# Nanobody variants against the flagellar protein FliT

The target is flagellar protein FliT from Pseudomonadota: MEQWTQDEAIAFECARECITDLMGIQSGLLCEEENKPNPDQASIDKYKAELSRLVRERTALTVTNQTEIARVRSEYGAMVRAWRASHKAMVQ

The starting nanobody, numbered sequentially rather than by an antibody scheme: QLQLVESGGGLVQAGGSLRLSCTASGSLLLMGWFRQGPGKEREFVAVINLFFGSTYYVDSVKGRFTISRDNAKNTLYLQMNSLKSEDTAVYYCAAIALSRVSKAYWGKGTRVTVSS

In silico complex, binder last:
């Protein structure tokens, strides 16, 4: 049985959290479109497709693939931070 | 396919002003500006949330730079006033589409040089 370092386990969970946060953003966009008086079905389909892709990516992520973990943290982390910064400014 | 085209860079004296433009197509969630100075990592400058309309700036540019957009043309602007030598950088436009929040799109950049 291989034991992973604390740093590797933390990195794995951070990557999963980034994907989960993006799923939340995409789900909010889907919800907003579905609640319009005249929803655009093409947009709904695209939002659902991206949600499905993110679910699969999160499920496929493993602690053993530290290269993929680093990519997810770097790229998706930047996107989540930009969203939160712009959302935080709106709340204030 | 989302395409980003920056313009408006150039040489300007300290205290001067420039306005950068970035033209994009599609339904967008976020647009923003990043910059990379000589020998430095790319850093965040400003972002506008096109879904909520809110803006956010890095502290070093607050009160000097203004991000704005023209909804009719899907064009992002960065008005840069009271320019300083430390503002010298290549400025990049970035965007995230509503349909795919997992991918940021980047322009090729426009160079801003602030002389003392």
């Amino acid at each position: 049985m291989e034991q992973w370092t604390q740093d590797e386990a933390i990195a794995f969970e951070c990557a999963r959290e980034c994907i989960t946060d993006l799923m939340g953003i995409q789900s909010g966009l889907l919800c907003e479109e579905e609640n319009k008086p005249n929803p655009d079905q093409a947009s709904i389909d695209k939002y659902k497709a991206e949600l499905s892709r993110l679910v699969r990516e999160r499920t496929a992520l493993t602690v053993t693939n530290q290269t993929e973990i680093a990519r997810v943290r770097s790229e998706y982390g930047a996107m989540v931070r930009a969203w939160r910064a712009s959302h935080k400014a709106m709340v204030q | 396919q989302l395409q980003l085209v920056e313009s408006g860079g150039g040489l300007v004296q300290a205290g001067g002003s420039l306005r950068l433009s970035c033209t994009a197509s599609g339904s967008l969630l976020l647009m923003g500006w990043f910059r990379q100075g000589p020998g430095k990592e790319r850093e965040f400058v400003a972002v506008i949330n096109l879904f909520f309309g809110s803006t956010y700036y890095v502290d070093s540019v607050k009160g000097r730079f203004t991000i704005s957009r023209d909804n009719a043309k899907n064009t992002l602007y960065l008005q840069m006033n009271s320019l300083k030598s430390e503002d010298t950088a290549v400025y990049y436009c970035a965007a995230i589409a509503l349909s795919r929040v997992s991918k940021a799109y980047w322009g090729k950049g426009t160079r801003v040089t602030v002389s003392s």

Nothing here is measured in a lab: the structures are computed, and each effect is judged by how a predictive model rates the interface.

1. What happens with F52→D, where the binder's phenylalanine rests against the target's W83, H87 and M90? Predicted affinity is lower than for the starting design, which remains the incumbent, the best so far. The model cannot place the variant with confidence. A short, charged aspartate is probably a poor substitute for a ring on this largely nonpolar patch.

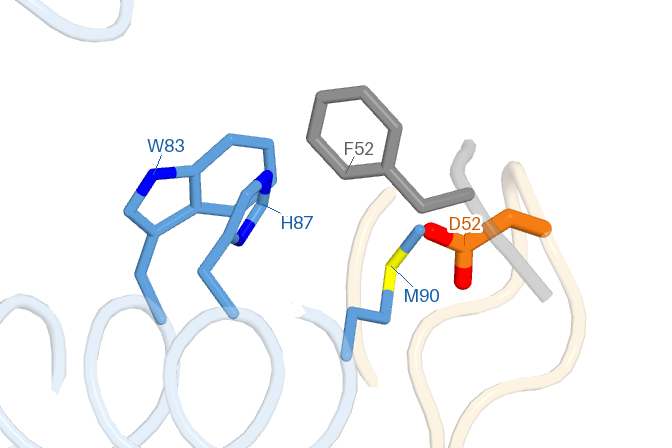
F52→D beside target W83, H87 and M90, with the old side chain gray, the new one orange and target residues blue. These views use one predicted model apiece and draw its polar contacts as dashes; only those that persist from model to model count as bonds in the text.

2. Binder K103 only grazes the target's M79, so what does K103→F do? The design is predicted to bind more weakly than the incumbent, and lysine stays. No reliable pose emerges to explain why. Phenylalanine and methionine often pair well, but having a methionine nearby does not ensure that a ring can fit.

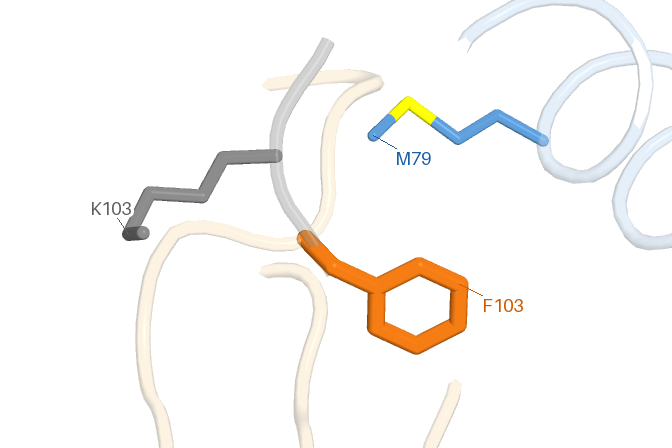
K103→F, shown with target M79.

3. How does S99→V fare, given that the binder's serine lies against the target's K46? By the model, this design is less likely to bind, and it is set aside. Its placement on FliT is uncertain. Valine removes a hydroxyl and branches close to the backbone, either of which might disturb this loop.

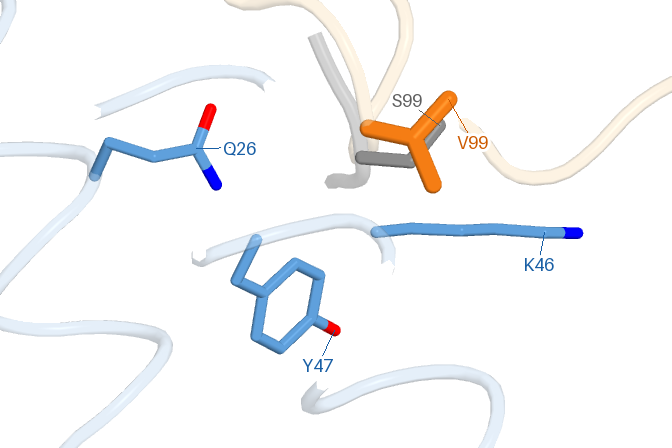
S99→V near target Q26, K46 and Y47.

4. Binder S54 hydrogen-bonds to the backbone of target S86 and touches M90. What follows from S54→P? Predicted affinity falls, so the incumbent stands. The model finds no convincing arrangement for the pair. Proline's ring restricts the backbone, and it may force a shape that this part of the binder cannot accommodate.

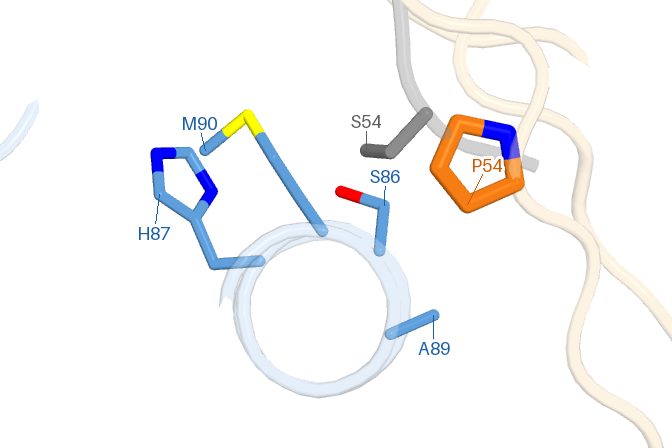
S54→P with target S86, H87, A89 and M90.

5. What about A104→R, at a binder alanine in only faint contact with the target's M79? Binding is predicted to be weaker, and the change is dropped. There is no trustworthy pose to inspect, though a long, charged arginine may be hard to house where only a methyl group sat.

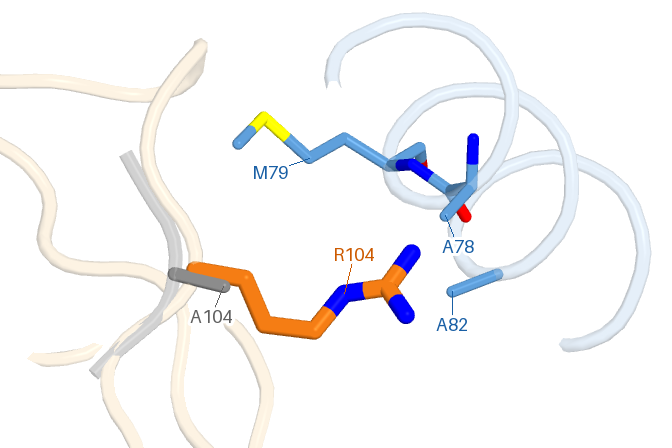
A104→R laid onto the incumbent's pose, with target A78, M79 and A82.

6. Binder L98 leans on target L29 and Y47 while its backbone hydrogen-bonds to Q26. Which way does L98→K move the prediction? Predicted affinity is higher, and this design becomes the incumbent. Lysine keeps the same partners, so the contacts do not explain the gain. Possibly its long carbon stem does leucine's packing while its charged tip is more comfortable in water.

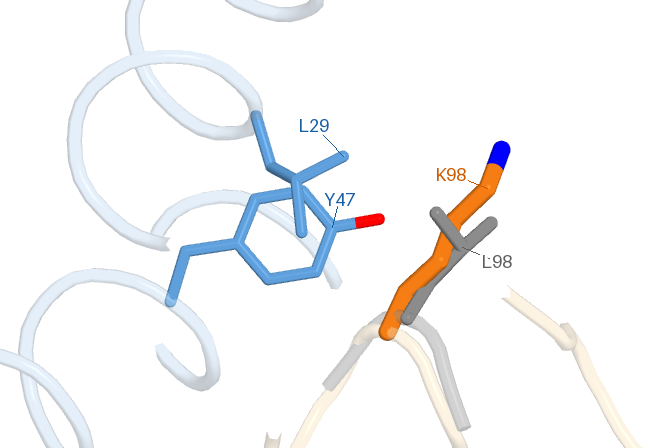
L98→K beside target L29 and Y47.

7. With the binder's lysine now holding that backbone bond to target Q26 and touching L29 and Y47, what does K98→P bring? The design is far less likely to bind, by the model, and K98 is retained. The complex can no longer be modelled with confidence. Proline lacks a backbone NH and has little reach, so it could compromise both hydrogen bonding and packing.

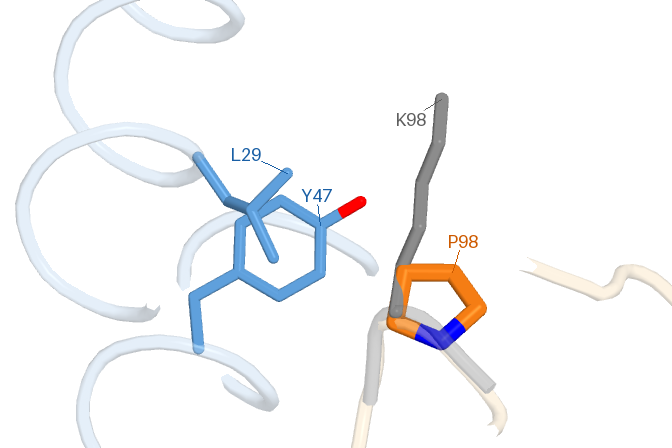
K98→P beside target L29 and Y47.

8. Binder R100 sits against target E50, with its positive charge close to that of target R53. What is the effect of R100→N? The variant is predicted to bind more weakly, leaving the incumbent in place. Asparagine still touches E50, and the like-charge pairing is gone. Removing that repulsion is apparently not enough, perhaps because the shorter side chain covers less of the helix.

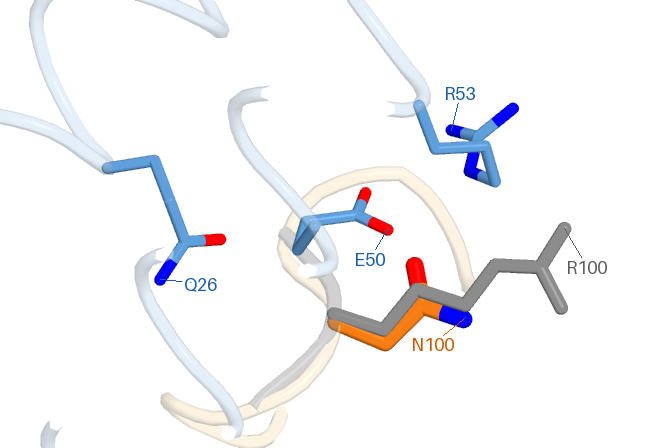
R100→N among target Q26, E50 and R53.

9. What comes of Y56→W, which enlarges the binder ring lying on the target's A85? Predicted affinity is about the same, and the incumbent keeps its tyrosine. Tryptophan meets the same alanine and gains no further partner, which suggests that either ring suffices for this small contact.

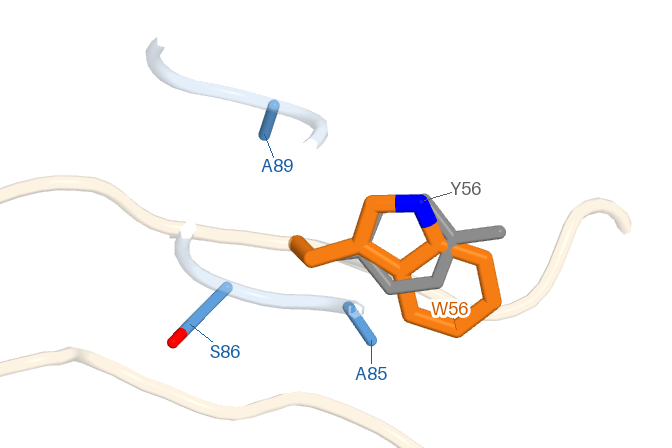
Y56→W with target A85, S86 and A89.

10. How does R100→F compare, again replacing the binder arginine that touches target E50 and lies near R53? This design is predicted to bind more tightly and takes over as the incumbent. The ring lies against both E50 and R53, and binder S99 picks up a contact with target Y47. Taken with the asparagine result, this suggests that the site suits a large, uncharged group able to cover the carbon stems of those charged residues.

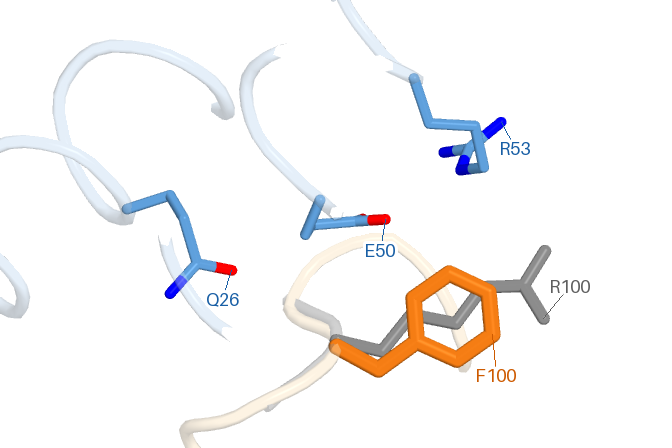
R100→F among target Q26, E50 and R53.

11. What does S54→G do, taking away the binder side chain that bonds to the backbone of target S86 and contacts M90? By the model, the design is more likely to bind, so G54 joins K98 and F100 in the incumbent. Glycine merely brushes S86 and M90, so added contact is not the reason. Since proline lowers predicted affinity here, backbone freedom may be worth more than the serine's hydrogen bond.

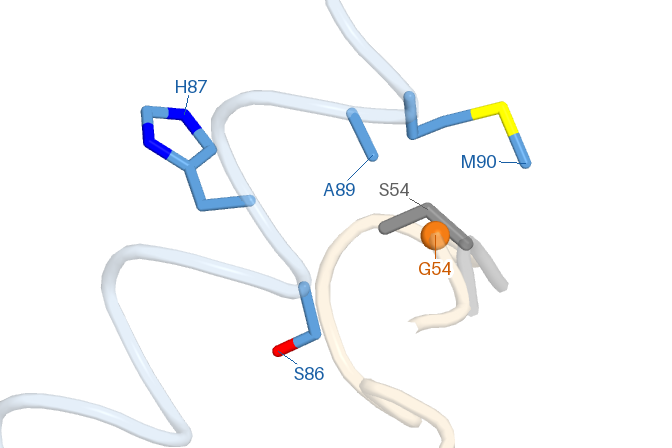
S54→G with target S86, H87, A89 and M90.

12. Binder S99 now nestles against target K46 and Y47. Where does S99→N lead? Predicted affinity is far lower, and serine stays. Asparagine keeps both neighbors, and contacts even appear elsewhere: binder L30 and F34 reach target M79, and binder Y56 reaches target S86. These do not account for the drop. With valine also disfavored, the position may need a very small residue.

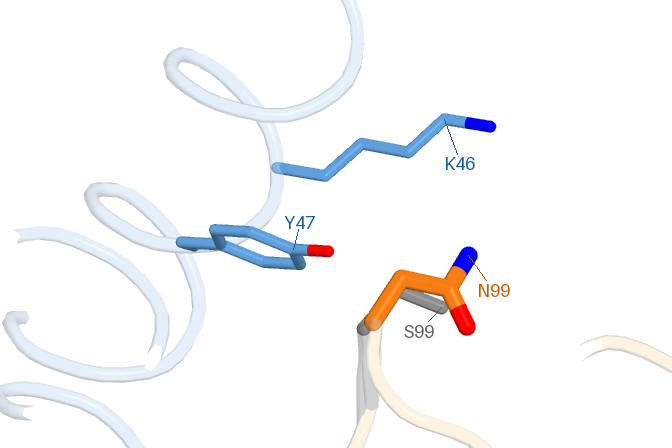
S99→N next to target K46 and Y47.

13. What should we expect of L30→Q, where the binder's leucine sits on target A82 and W83? The design is predicted to bind far more weakly than the incumbent and is not kept. Glutamine still touches W83 and hydrogen-bonds to the backbone of target M79 and W83, but the A82 contact is lost. The new bonds probably fail to repay the cost of taking an amide out of water and into a nonpolar site.

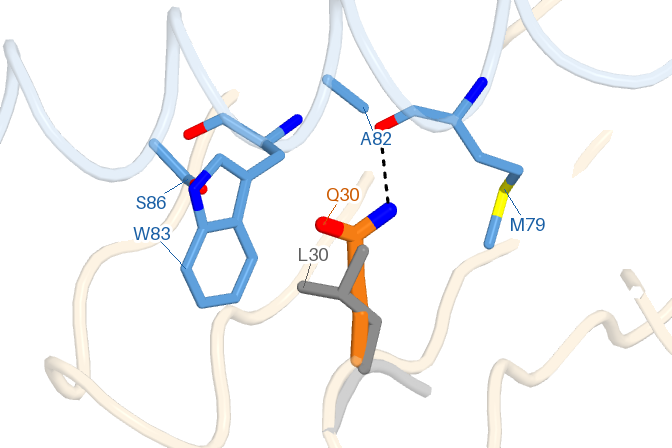
L30→Q with target M79, A82, W83 and S86.

14. The binder's L29 meets the target's own L29 and its W83. How does L29→F turn out? Predicted affinity goes down, and the incumbent is unchanged. The ring keeps both contacts and adds target I25, but binder V101 loses its backbone hydrogen bond to target Q26. The extra bulk may shift the neighboring loop, costing more than the added packing returns.

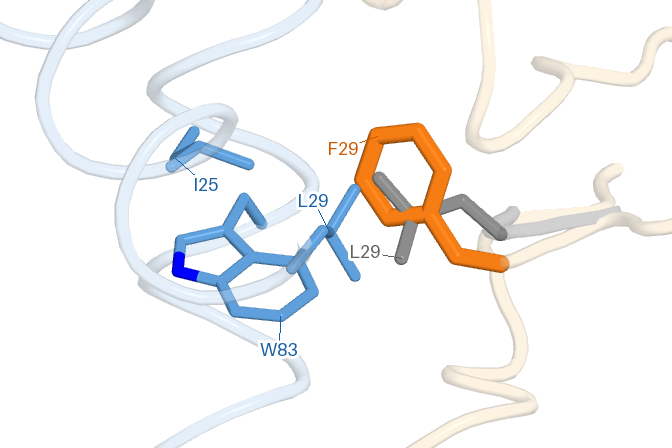
L29→F beside target I25, L29 and W83.

15. What happens when K98→A shortens the binder side chain that spans target L29 and Y47? Modelled binding is far weaker, so lysine is carried on. Alanine preserves the backbone bond to target Q26 and the Y47 contact, but it does not reach L29, and binder V101 loses its backbone bond to Q26. The length that leucine and lysine offer seems to help seat the loop.

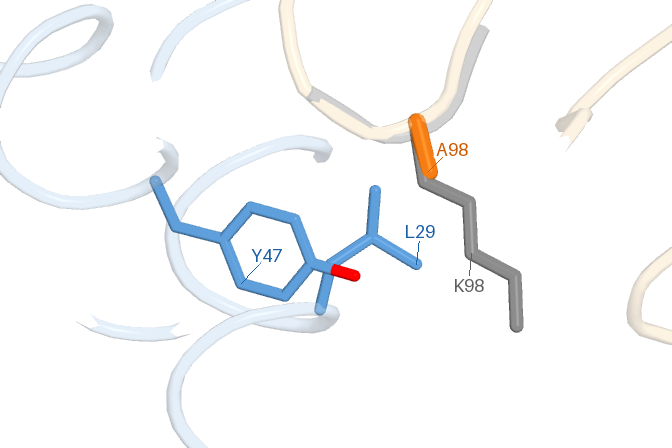
K98→A beside target L29 and Y47.

16. Binder S102 hydrogen-bonds to target E50 and R53, also bonds to E50 by way of backbone, and touches Y76. What does the model make of S102→N? It rates the design much less likely to bind, and the incumbent holds. No dependable pose is found. Asparagine is polar too, but its larger amide probably cannot match the spacing that a serine hydroxyl fits.

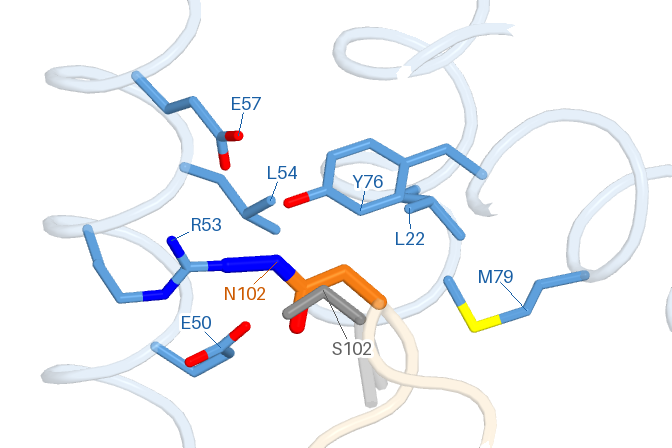
S102→N amid target L22, E50, R53, L54, E57, Y76 and M79.

17. Binder N49 contacts target W83 and S86, hydrogen-bonding to the latter. What results from N49→Y? Predicted affinity drops sharply, and asparagine is kept. The model cannot settle on how the variant would sit. Tyrosine likely crowds the target helix and puts its hydroxyl too far out to replace the bond to S86.

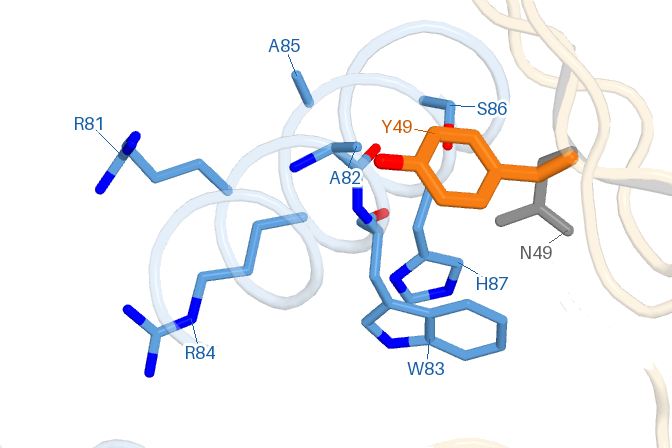
N49→Y laid onto the incumbent's pose, with target residues R81 through H87.

The best design overall carries S54→G + L98→K + R100→F. Its predicted affinity is far higher than that of the start, and its interface is modelled with confidence.

Its sequence: QLQLVESGGGLVQAGGSLRLSCTASGSLLLMGWFRQGPGKEREFVAVINLFFGGTYYVDSVKGRFTISRDNAKNTLYLQMNSLKSEDTAVYYCAAIAKSFVSKAYWGKGTRVTVSS

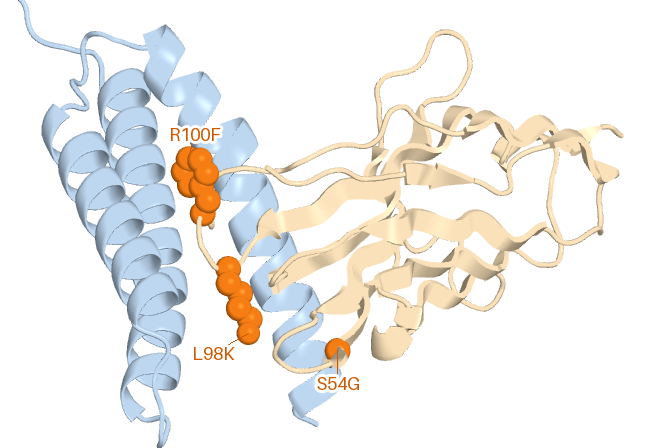
The whole final complex, with FliT pale blue, the nanobody pale orange and the side chains that differ from the start as orange spheres.

What, then, does FliT want from a binder? Around target W83, the predictions favor nonpolar side chains of fitting size: leucines at binder positions 29 and 30 and phenylalanine at 52, with a compact N49 bonding to target S86. Tyrosine and tryptophan serve about equally at binder position 56, and glycine is preferred at 54. Binder F51, I96 and V101 also contribute packing, though no design tests them.

Along the helices bearing target Q26 and E50, the predictions favor a binder loop held to Q26 by backbone hydrogen bonds from positions 98 and 101. That loop does best with a long side chain, preferably lysine, at 98, a small serine at 99, an uncharged ring at 100 over target E50 and R53, and a serine at 102 bonding to that same pair.

In the binder, the predictions argue against proline at 54 or 98, short replacements at 98 or 100, polar substitutes at 30 or 52, added bulk at 29, 49, 99, 102 or 104, and phenylalanine at 103. Extra contacts alone are a poor guide, since several designs gain them while predicted affinity falls.